Target, a transcriptional regulator of the ArsR family (possibly one domain of it): MDVFEAVAEPHRRALLDLLVERERAAGELVACLPDLSQPAVSRHLRILREVGLVEMRPDGQRRMYALRADGLVEIDEWISRYRRYWPTHLDAIERHLADTHGTEKGVQKP
Starting binder, a 75-residue three-helix minibinder: MSERERIEKVAELIEKYGGEAAKALLLFFEIYLILRGLEKRKDPSERDRKAYERIKERHKDLFERFERILELVAS

Predicted structure:
Amino acid sequence: MDVFEAVAEPHRRALLDLLVERERAAGELVACLPDLSQPAVSRHLRILREVGLVEMRPDGQRRMYALRADGLVEIDEWISRYRRYWPTHLDAIERHLADTHGTEKGVQKP
Amino acid sequence: MSERERIEKVAELIEKYGGEAAKALLLFFEIYLILRGLEKRKDPSERDRKAYERIKERHKDLFERFERILELVAS
């Protein structure tokens, strides 16, 4: 499984989002995702470790999970490949937000 | 609006306005969030620090766009 497949799953994104804020104990992660069993959370965390986005560190009796940068190396090339395309789609989102907050000015056309 | 709510709103906008690129943009947005989280860690490993600093600098324009969108959603 590659990094893009790992991040495409919504529960794995939710786990990553929790770890964006700070490192967390396994029990905290399970508590934050009540729709998942503890074995399901453990499986998702293992997948995230395998692709290099999460590390596990023991802290006394706890197992602490934190973000890790190793999986991002593969992504660097992907972002560069799409450099020509992603600005247009972000322009569309920014245009929507400007319309919601008032009159748009100077928006770049695709 | 909390940081989590803003993140969820941006993801909704990407799904709504991203068209055929929505999946790729969601992944790029999640990568941006991971980089932000790594920067906030108190004691990053030297390897992690070098990796996220290099990636952030190379893709600064993309990540500044996501940061701006997050700010706009809150306003």

ArsR-family proteins are typically small DNA-binding repressors. The binder lay across a mostly helical surface of this one. Its second helix ran through the middle, facing a greasy patch built from the target's Phe4, Val7, Leu16, Leu72, Ile75, Ile79 and Trp86. Its third helix followed the target from Ala69 and Asp70 through Asp76 to Leu90, Glu94 and Leu97, pairing arginines with the acidic residues. Its first helix ended near the target's His89, Ile93 and His96. A structure prediction model produced all the structures and binding outcomes described here; none was measured. Each mutant was compared with the parent sequence, meaning the best design so far.

The first mutant combined Y17N and L38I. Tyr17, at the end of helix 1, packed on the target's Ile93 and His96 and hydrogen-bonded to His96. Leu38, late in helix 2, packed on the target's Leu67, Arg68 and Ala69. Following Y17N and L38I, the target was predicted to be bound worse than by the parent sequence, which stayed unchanged. The model could not place this mutant with confidence, so there were no new contacts to compare. Asn17 was smaller and lacked the aromatic ring, which may have mattered, but the two substitutions can't be separated.

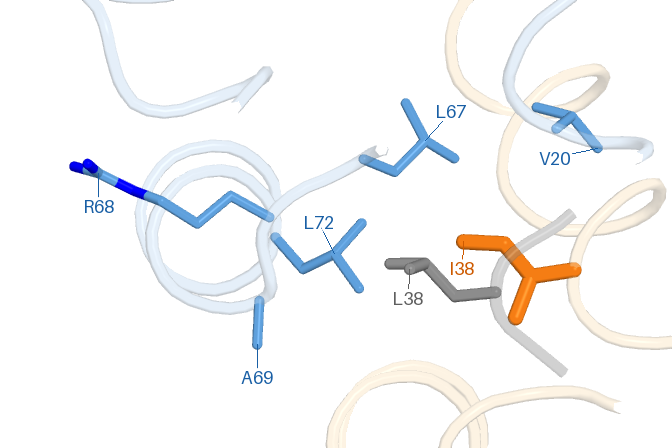
Close-up of L38I, with the old side chain in gray, the new one in orange and the target's Val20, Leu67, Arg68, Ala69 and Leu72 in blue. Here and below, any dashes link polar atoms that lie close in one sampled model; the text counts only contacts that most of the models share.

The second mutant carried H59Y and L62N, both on helix 3. His59 hydrogen-bonded to Asp76 of the target, side chain and backbone, and packed on Ile79 and Ser80. Leu62 packed on the target's Trp86. Predicted binding of the target deteriorated after H59Y and L62N, and the parent sequence was kept. Tyr59 held both hydrogen bonds and Asn62 still touched Trp86, so the local contacts explained little. One plausible cost was a polar side chain, Asn62, set against an aromatic one.

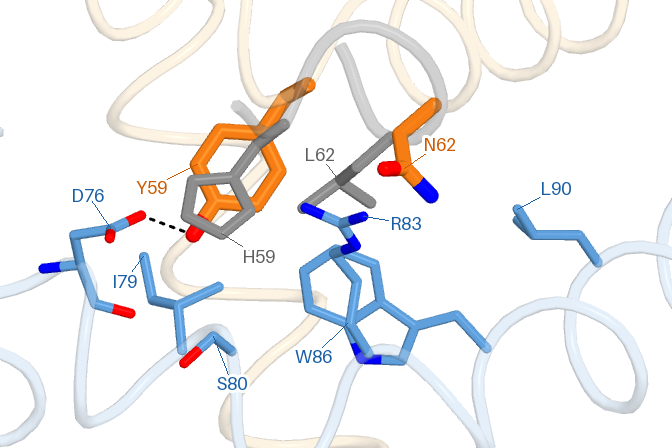
Close-up of H59Y and L62N with the target's Asp76, Ile79, Ser80, Arg83, Trp86 and Leu90.

Next came G18L with I34L. Gly18, in the loop after helix 1, gave a backbone hydrogen bond to the target's His89. Ile34, in helix 2, packed on the target's Leu16, Leu67 and Leu72. Judged against the parent sequence, the double mutant's predicted hold on the target was much looser, and it was dropped. Its pose was too uncertain to read contacts from. Leucine is far bulkier than glycine and may not have suited that loop, though I34L could have contributed too.

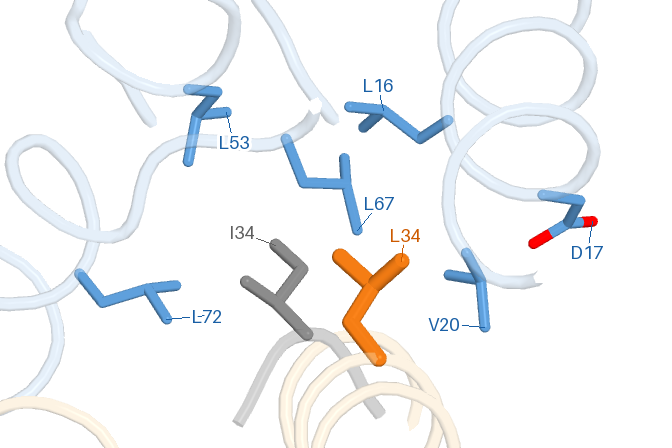
Close-up of I34L with the target's Leu16, Asp17, Val20, Leu53, Leu67 and Leu72.

I55K was tested alone. Ile55, on helix 3, packed on the target's Leu72 and Asp76. Carrying I55K, the binder was probably a much weaker one than the parent sequence, by the model's reckoning, so isoleucine stayed. Again no trustworthy pose came out. Asp76 might seem to invite a lysine, but the likelier reading is that a charged side chain fitted poorly where a greasy one had covered Leu72.

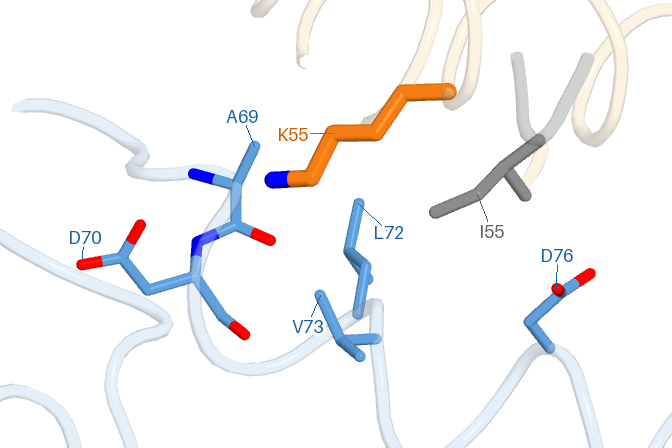
Close-up of I55K, laid onto the earlier design's pose, with the target's Ala69, Asp70, Leu72, Val73 and Asp76.

The following mutant paired G18L with R54Q. Gly18 still offered its backbone hydrogen bond to the target's His89, while Arg54, on helix 3, had no lasting contact with the target. With G18L and R54Q in place, the target was predicted to be engaged worse than by the parent sequence, which was retained. The placement was uncertain here as well. Since Arg54 did so little at the interface, the bulk added at Gly18 was the easier suspect, but this pair did not prove it.

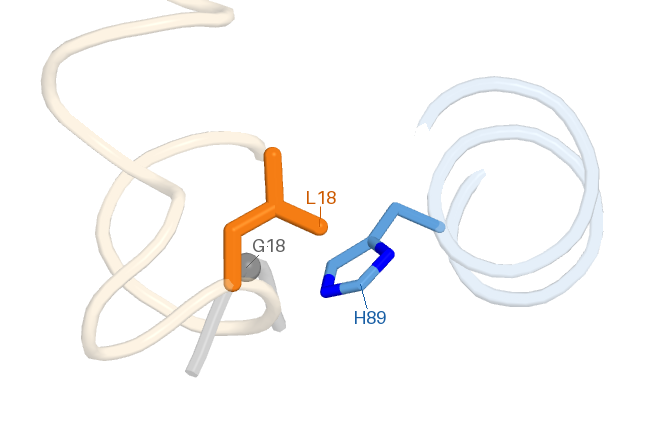
Close-up of G18L with the target's His89.

Y17Q returned to the end of helix 1 as a single substitution. Tyr17 packed on the target's Ile93 and His96 and hydrogen-bonded to His96. Y17Q in the binder was expected to raise affinity for the target, and this mutant became the new parent sequence. Gln17 hydrogen-bonded to His89 instead and packed against it. Nearby, Gly18 lost its backbone hydrogen bond to His89, while Ala21 gained one, also through its backbone, to the target's Trp86. A flexible polar side chain probably suited His89 well.

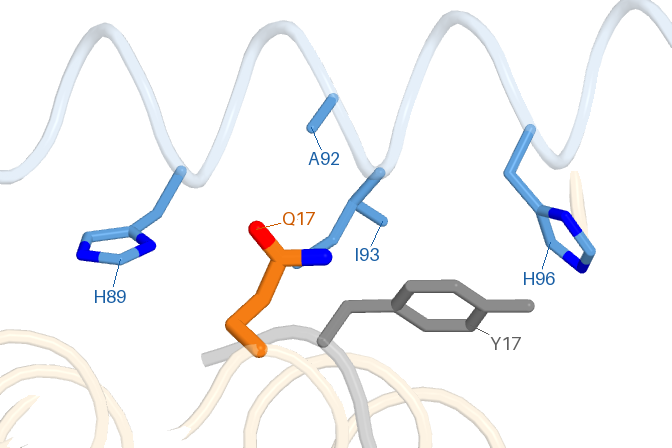
Close-up of Y17Q with the target's His89, Ala92, Ile93 and His96.

E30D changed the middle of helix 2. In the new parent sequence, Glu30 packed on the target's Arg13. Following E30D, the target was predicted to be bound far worse than by the parent sequence, so Glu30 remained. Asp30 touched Val7 of the target and no longer Arg13. The charge was the same but the side chain shorter, so lost reach was the likely problem. The backbone hydrogen bond from Ala21 to Trp86 disappeared too.

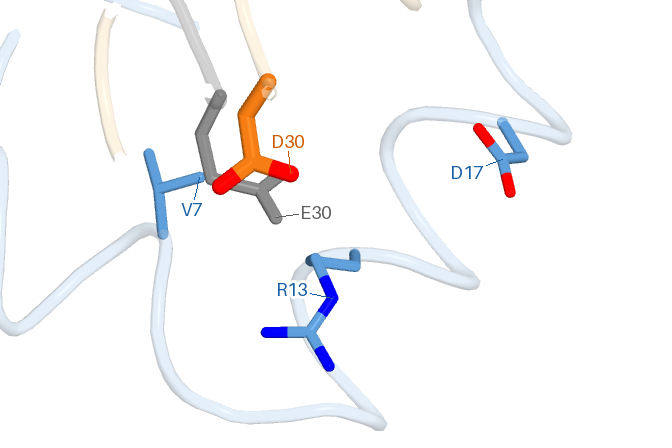
Close-up of E30D with the target's Val7, Arg13 and Asp17.

I69V trimmed a residue near the end of helix 3. Ile69 packed on the target's Leu90, Ile93 and Glu94. Predicted binding of the target deteriorated sharply after I69V, and the parent sequence carried on unchanged. Val69 kept only Glu94. Being smaller, it probably filled the space beside Leu90 and Ile93 less well, although such a large drop from so modest a change was more than that contact loss obviously explained.

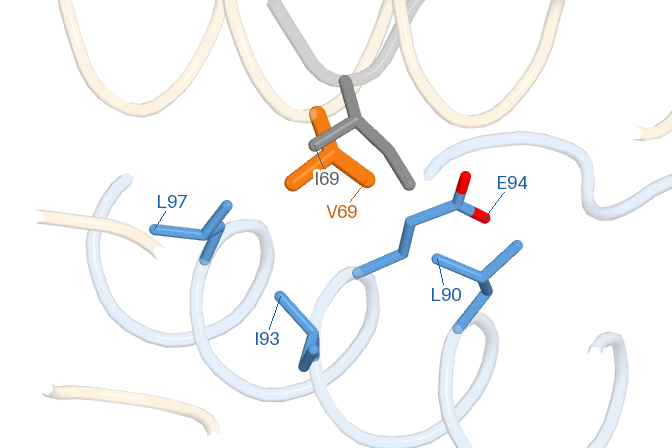
Close-up of I69V with the target's Leu90, Ile93, Glu94 and Leu97.

I55A went back to helix 3, where Ile55 packed on the target's Leu72 and Asp76. Judged against the parent sequence, the I55A mutant's predicted hold on the target was looser, so it was not carried forward. Ala55 packed on Val73 of the target but lost Leu72 and Asp76. The small side chain was nonpolar, yet probably too short to cover the same surface.

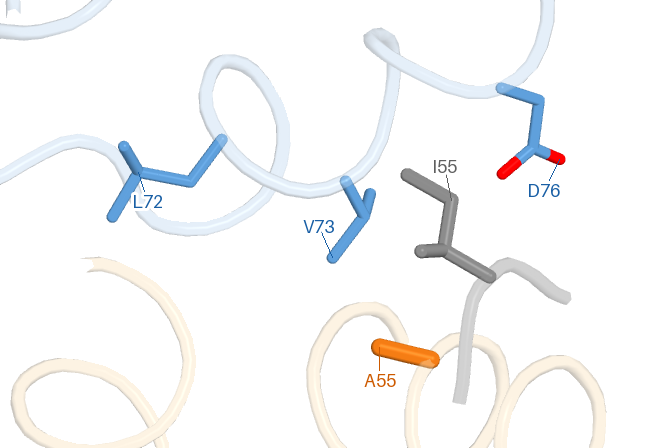
Close-up of I55A with the target's Leu72, Val73 and Asp76.

Q17H was combined with V73F. Gln17 hydrogen-bonded to and packed on the target's His89, and Val73, near the binder's C-terminus, packed on Leu97. Carrying Q17H and V73F, the binder was probably a much weaker one than the parent sequence, according to the prediction, and the parent stayed. His17 only grazed Ala92 of the target, while Phe73 still sat on Leu97. Losing the His89 contact was a reasonable suspect, but Phe73 was not cleared.

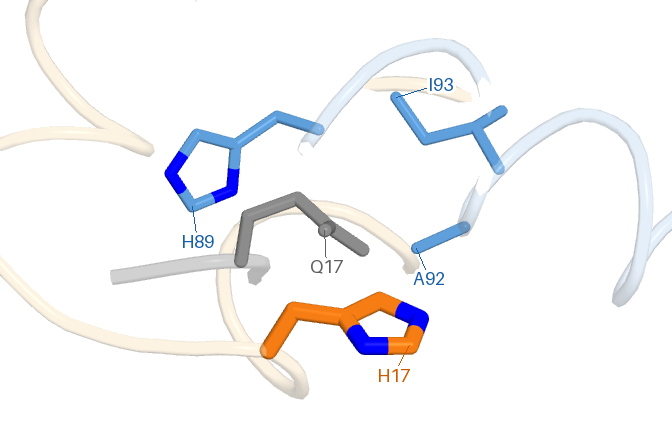
Close-up of Q17H with the target's His89, Ala92 and Ile93.

R4K swapped one positive charge for another in helix 1. Arg4 made only a marginal contact with the target's Leu18. With R4K in place, the target was predicted to be engaged about as well as by the parent sequence, and Arg4 was kept. Lys4 had no lasting contact with the target. A change that preserved charge where little was being touched would be expected to matter little.

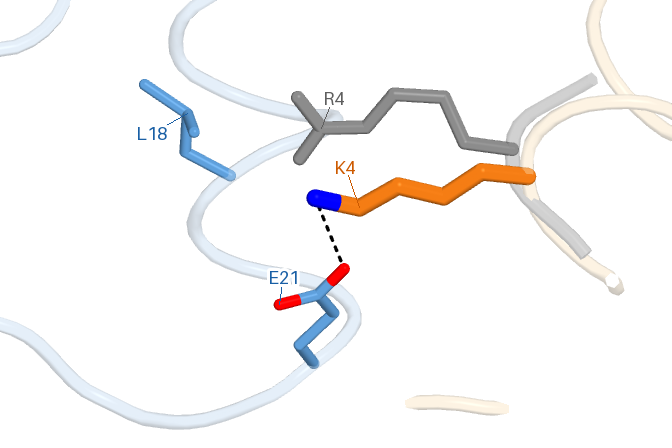
Close-up of R4K with the target's Leu18 and Glu21.

I14Y and I31V were tried together. Ile14, on helix 1, just brushed the target's Ile93. Ile31, on helix 2, packed on Leu72 and Ile75. I14Y and I31V in the binder were expected to lower affinity for the target, so the parent sequence stood. Tyr14 hydrogen-bonded to His89 and packed on His89 and Ile93, while Gln17 lost both its contacts with His89. Val31 kept its neighbors and added Ile79. The new tyrosine may simply have displaced Gln17 from His89, but the pair leaves that open.

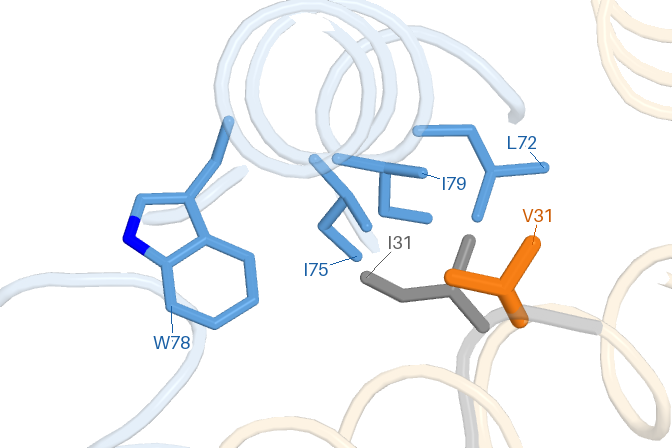
Close-up of I31V with the target's Leu72, Ile75, Trp78 and Ile79.

Q17S put a much shorter polar residue at position 17, where Gln17 hydrogen-bonded to and packed on the target's His89. Following Q17S, the target was predicted to be bound far worse than by the parent sequence, and Gln17 stayed. Ser17 had no lasting contact with the target. It was polar like glutamine, but probably too short to reach His89. Met-free helix 2 shifted as well: Phe28 no longer packed on Trp86.

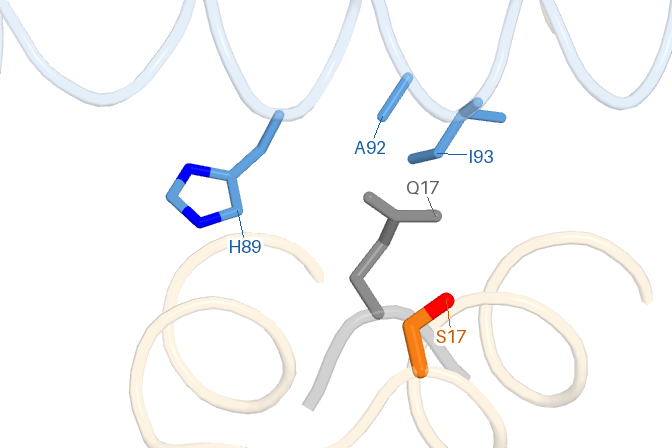
Close-up of Q17S with the target's His89, Ala92 and Ile93.

F28N altered the middle of helix 2, where Phe28 packed on the target's Ile79 and Trp86. Predicted binding of the target deteriorated after F28N, and the parent sequence was retained. Asn28 still touched Ile79 but not Trp86. A small polar side chain was likely a poor replacement for a large greasy one on this hydrophobic patch.

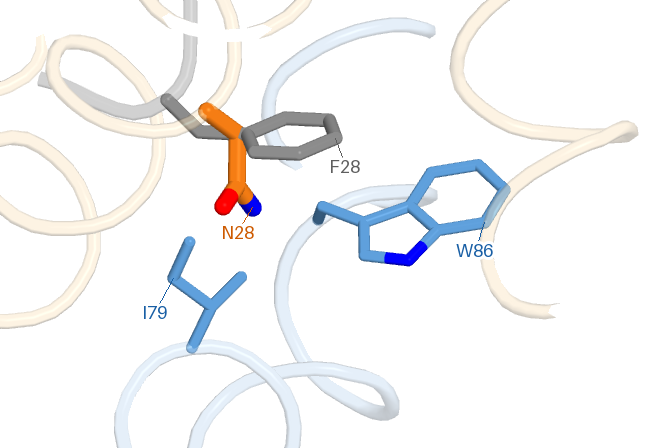
Close-up of F28N with the target's Ile79 and Trp86.

R41W changed the loop between helices 2 and 3. Arg41 made slight contact with the target's Ala66 and Leu67. Judged against the parent sequence, the R41W mutant's predicted hold on the target was looser, so Arg41 stayed. Trp41 packed on Ala66, but elsewhere Gln17 lost its hydrogen bond to His89 and Leu27 lost Phe4. The added aromatic surface evidently did not pay for itself; the contacts did not show why.

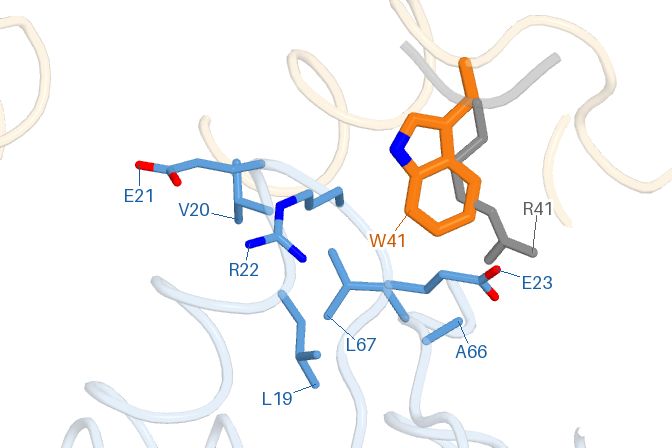
Close-up of R41W with the target's Leu19, Val20, Glu21, Arg22, Glu23, Ala66 and Leu67.

Q17V came with A22Y. Gln17 hydrogen-bonded to and packed on the target's His89, and Ala22, early in helix 2, lightly touched the same histidine. Carrying Q17V and A22Y, the binder was probably a much weaker one than the parent sequence, as modelled, and neither substitution was kept. Val17 packed on Ile93 instead, and Tyr22 had no lasting contact with the target. Valine cannot hydrogen-bond through its side chain, which may explain part of the loss, but Tyr22 may have hurt too.

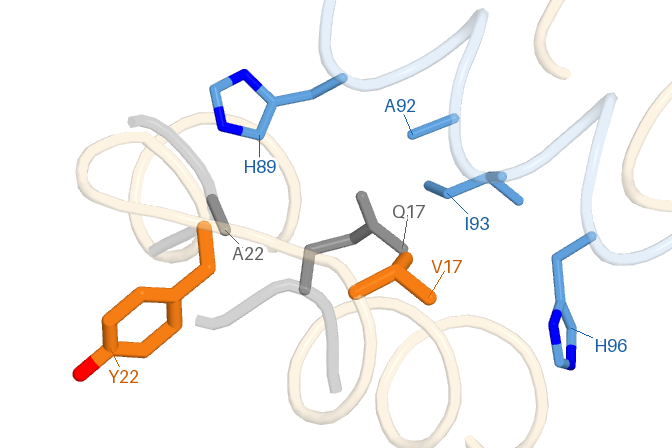
Close-up of Q17V and A22Y with the target's His89, Ala92, Ile93 and His96.

D48N and L72R both fell on helix 3. Asp48 packed on the target's Ala69 with its negative charge close to Asp70. Leu72 packed on Leu97. With D48N and L72R in place, the target was predicted to be engaged better than by the parent sequence, and the double mutant became the new parent. Asn48 kept Ala69 without the like charge near Asp70, a likely benefit. Arg72 gave up Leu97, and its backbone, not its side chain, hydrogen-bonded to His101. How much each substitution contributed is unknown.

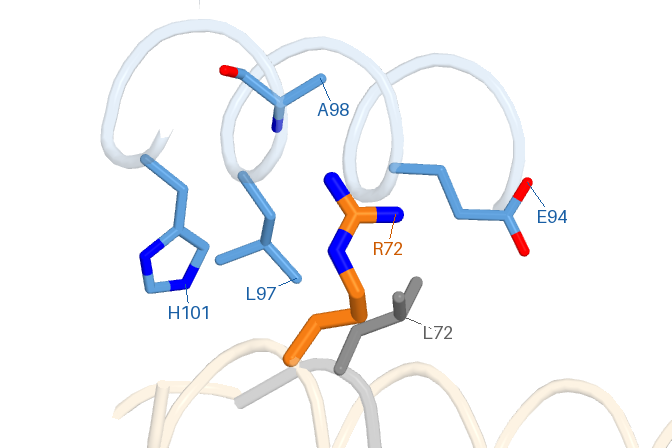
Close-up of L72R with the target's Glu94, Leu97, Ala98 and His101.

R4M removed the charge at position 4. In this parent sequence, Arg4 formed a salt bridge with the target's Asp17. R4M in the binder was expected to lower affinity for the target, and Arg4 was kept. Met4 barely reached Asp17 and could not pair with its charge, which was probably the main loss.

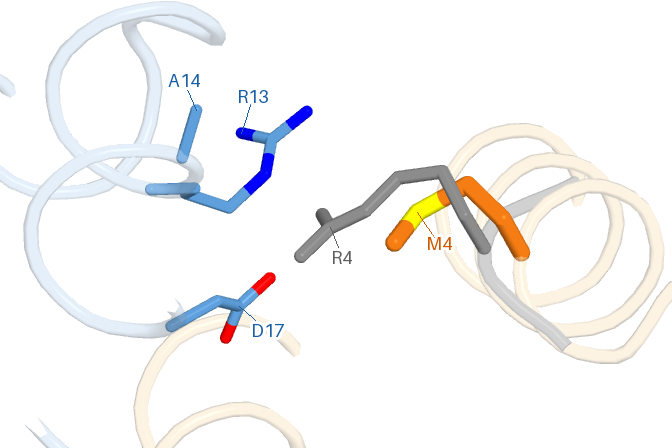
Close-up of R4M with the target's Arg13, Ala14 and Asp17.

F28M revisited helix 2, where Phe28 packed on the target's Ile79 and Trp86. Following F28M, the target was predicted to be bound better than by the parent sequence, and the mutant replaced it. Met28 kept both contacts, and Ile55 gained Leu72, while Leu25 lost His89 and His59 lost a hydrogen bond to Arg83. Methionine is greasy but more flexible than phenylalanine, so it may have settled more easily against the patch.

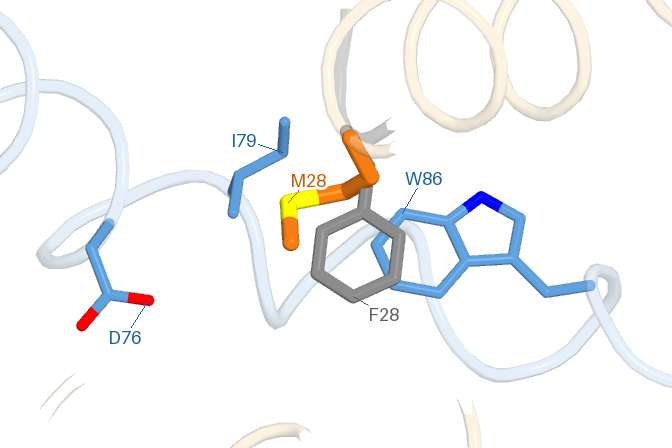
Close-up of F28M with the target's Asp76, Ile79 and Trp86.

That F28M mutant was the best design overall. It carried Y17Q, F28M, D48N and L72R, and was predicted to bind far better than the starting binder, with a confidently modelled interface.

Final binder: MSERERIEKVAELIEKQGGEAAKALLLMFEIYLILRGLEKRKDPSERNRKAYERIKERHKDLFERFERILERVAS

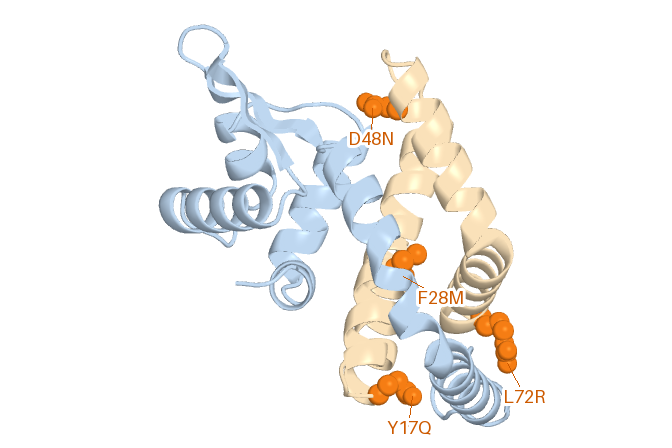
The whole final complex, with the target in pale blue, the binder in pale orange and the side chains that differ from the start as orange spheres.

What did this target want from a binder, as far as the predictions go? In the middle, a greasy helix 2. Leu27, Met28, Ile31 and Ile34 covered the target's hydrophobic patch around Phe4, Ile75, Ile79, Leu72 and Trp86. At position 28 the predictions favored methionine over phenylalanine, and phenylalanine over asparagine, so the advice is to keep it large, nonpolar and preferably flexible.

On helix 3, position 55 favored isoleucine: alanine was too small and lysine fared very badly. Position 69 also favored isoleucine over valine, by a wide margin. Around them, the predicted salt bridges from Arg47 to Asp70, Arg58 to Asp76, and Arg65 to Asp91 and Glu94 suited the target's acidic edge. Removing the negative charge at position 48 fitted that picture, but D48N was only seen alongside L72R.

At the end of helix 1, position 17 favored glutamine, which could both reach and hydrogen-bond to His89. Tyrosine was workable but weaker, and serine failed on its own. Asparagine, histidine and valine also lost, each with a second substitution in play. Position 4 favored a positive charge near Asp17, with lysine about as good as arginine and methionine worse. Position 30 needed the length of glutamate; aspartate cost a lot.

The things to avoid are polar or shortened side chains against the greasy patch, and extra negative charge beside Asp70. Bulk at Gly18 also looks risky, since G18L lost in both of its pairings, though never tested alone. New aromatics deserve caution too: the tryptophan at position 41 lost by itself, and the tyrosines at 14, 22 and 59 all appeared in losing pairs.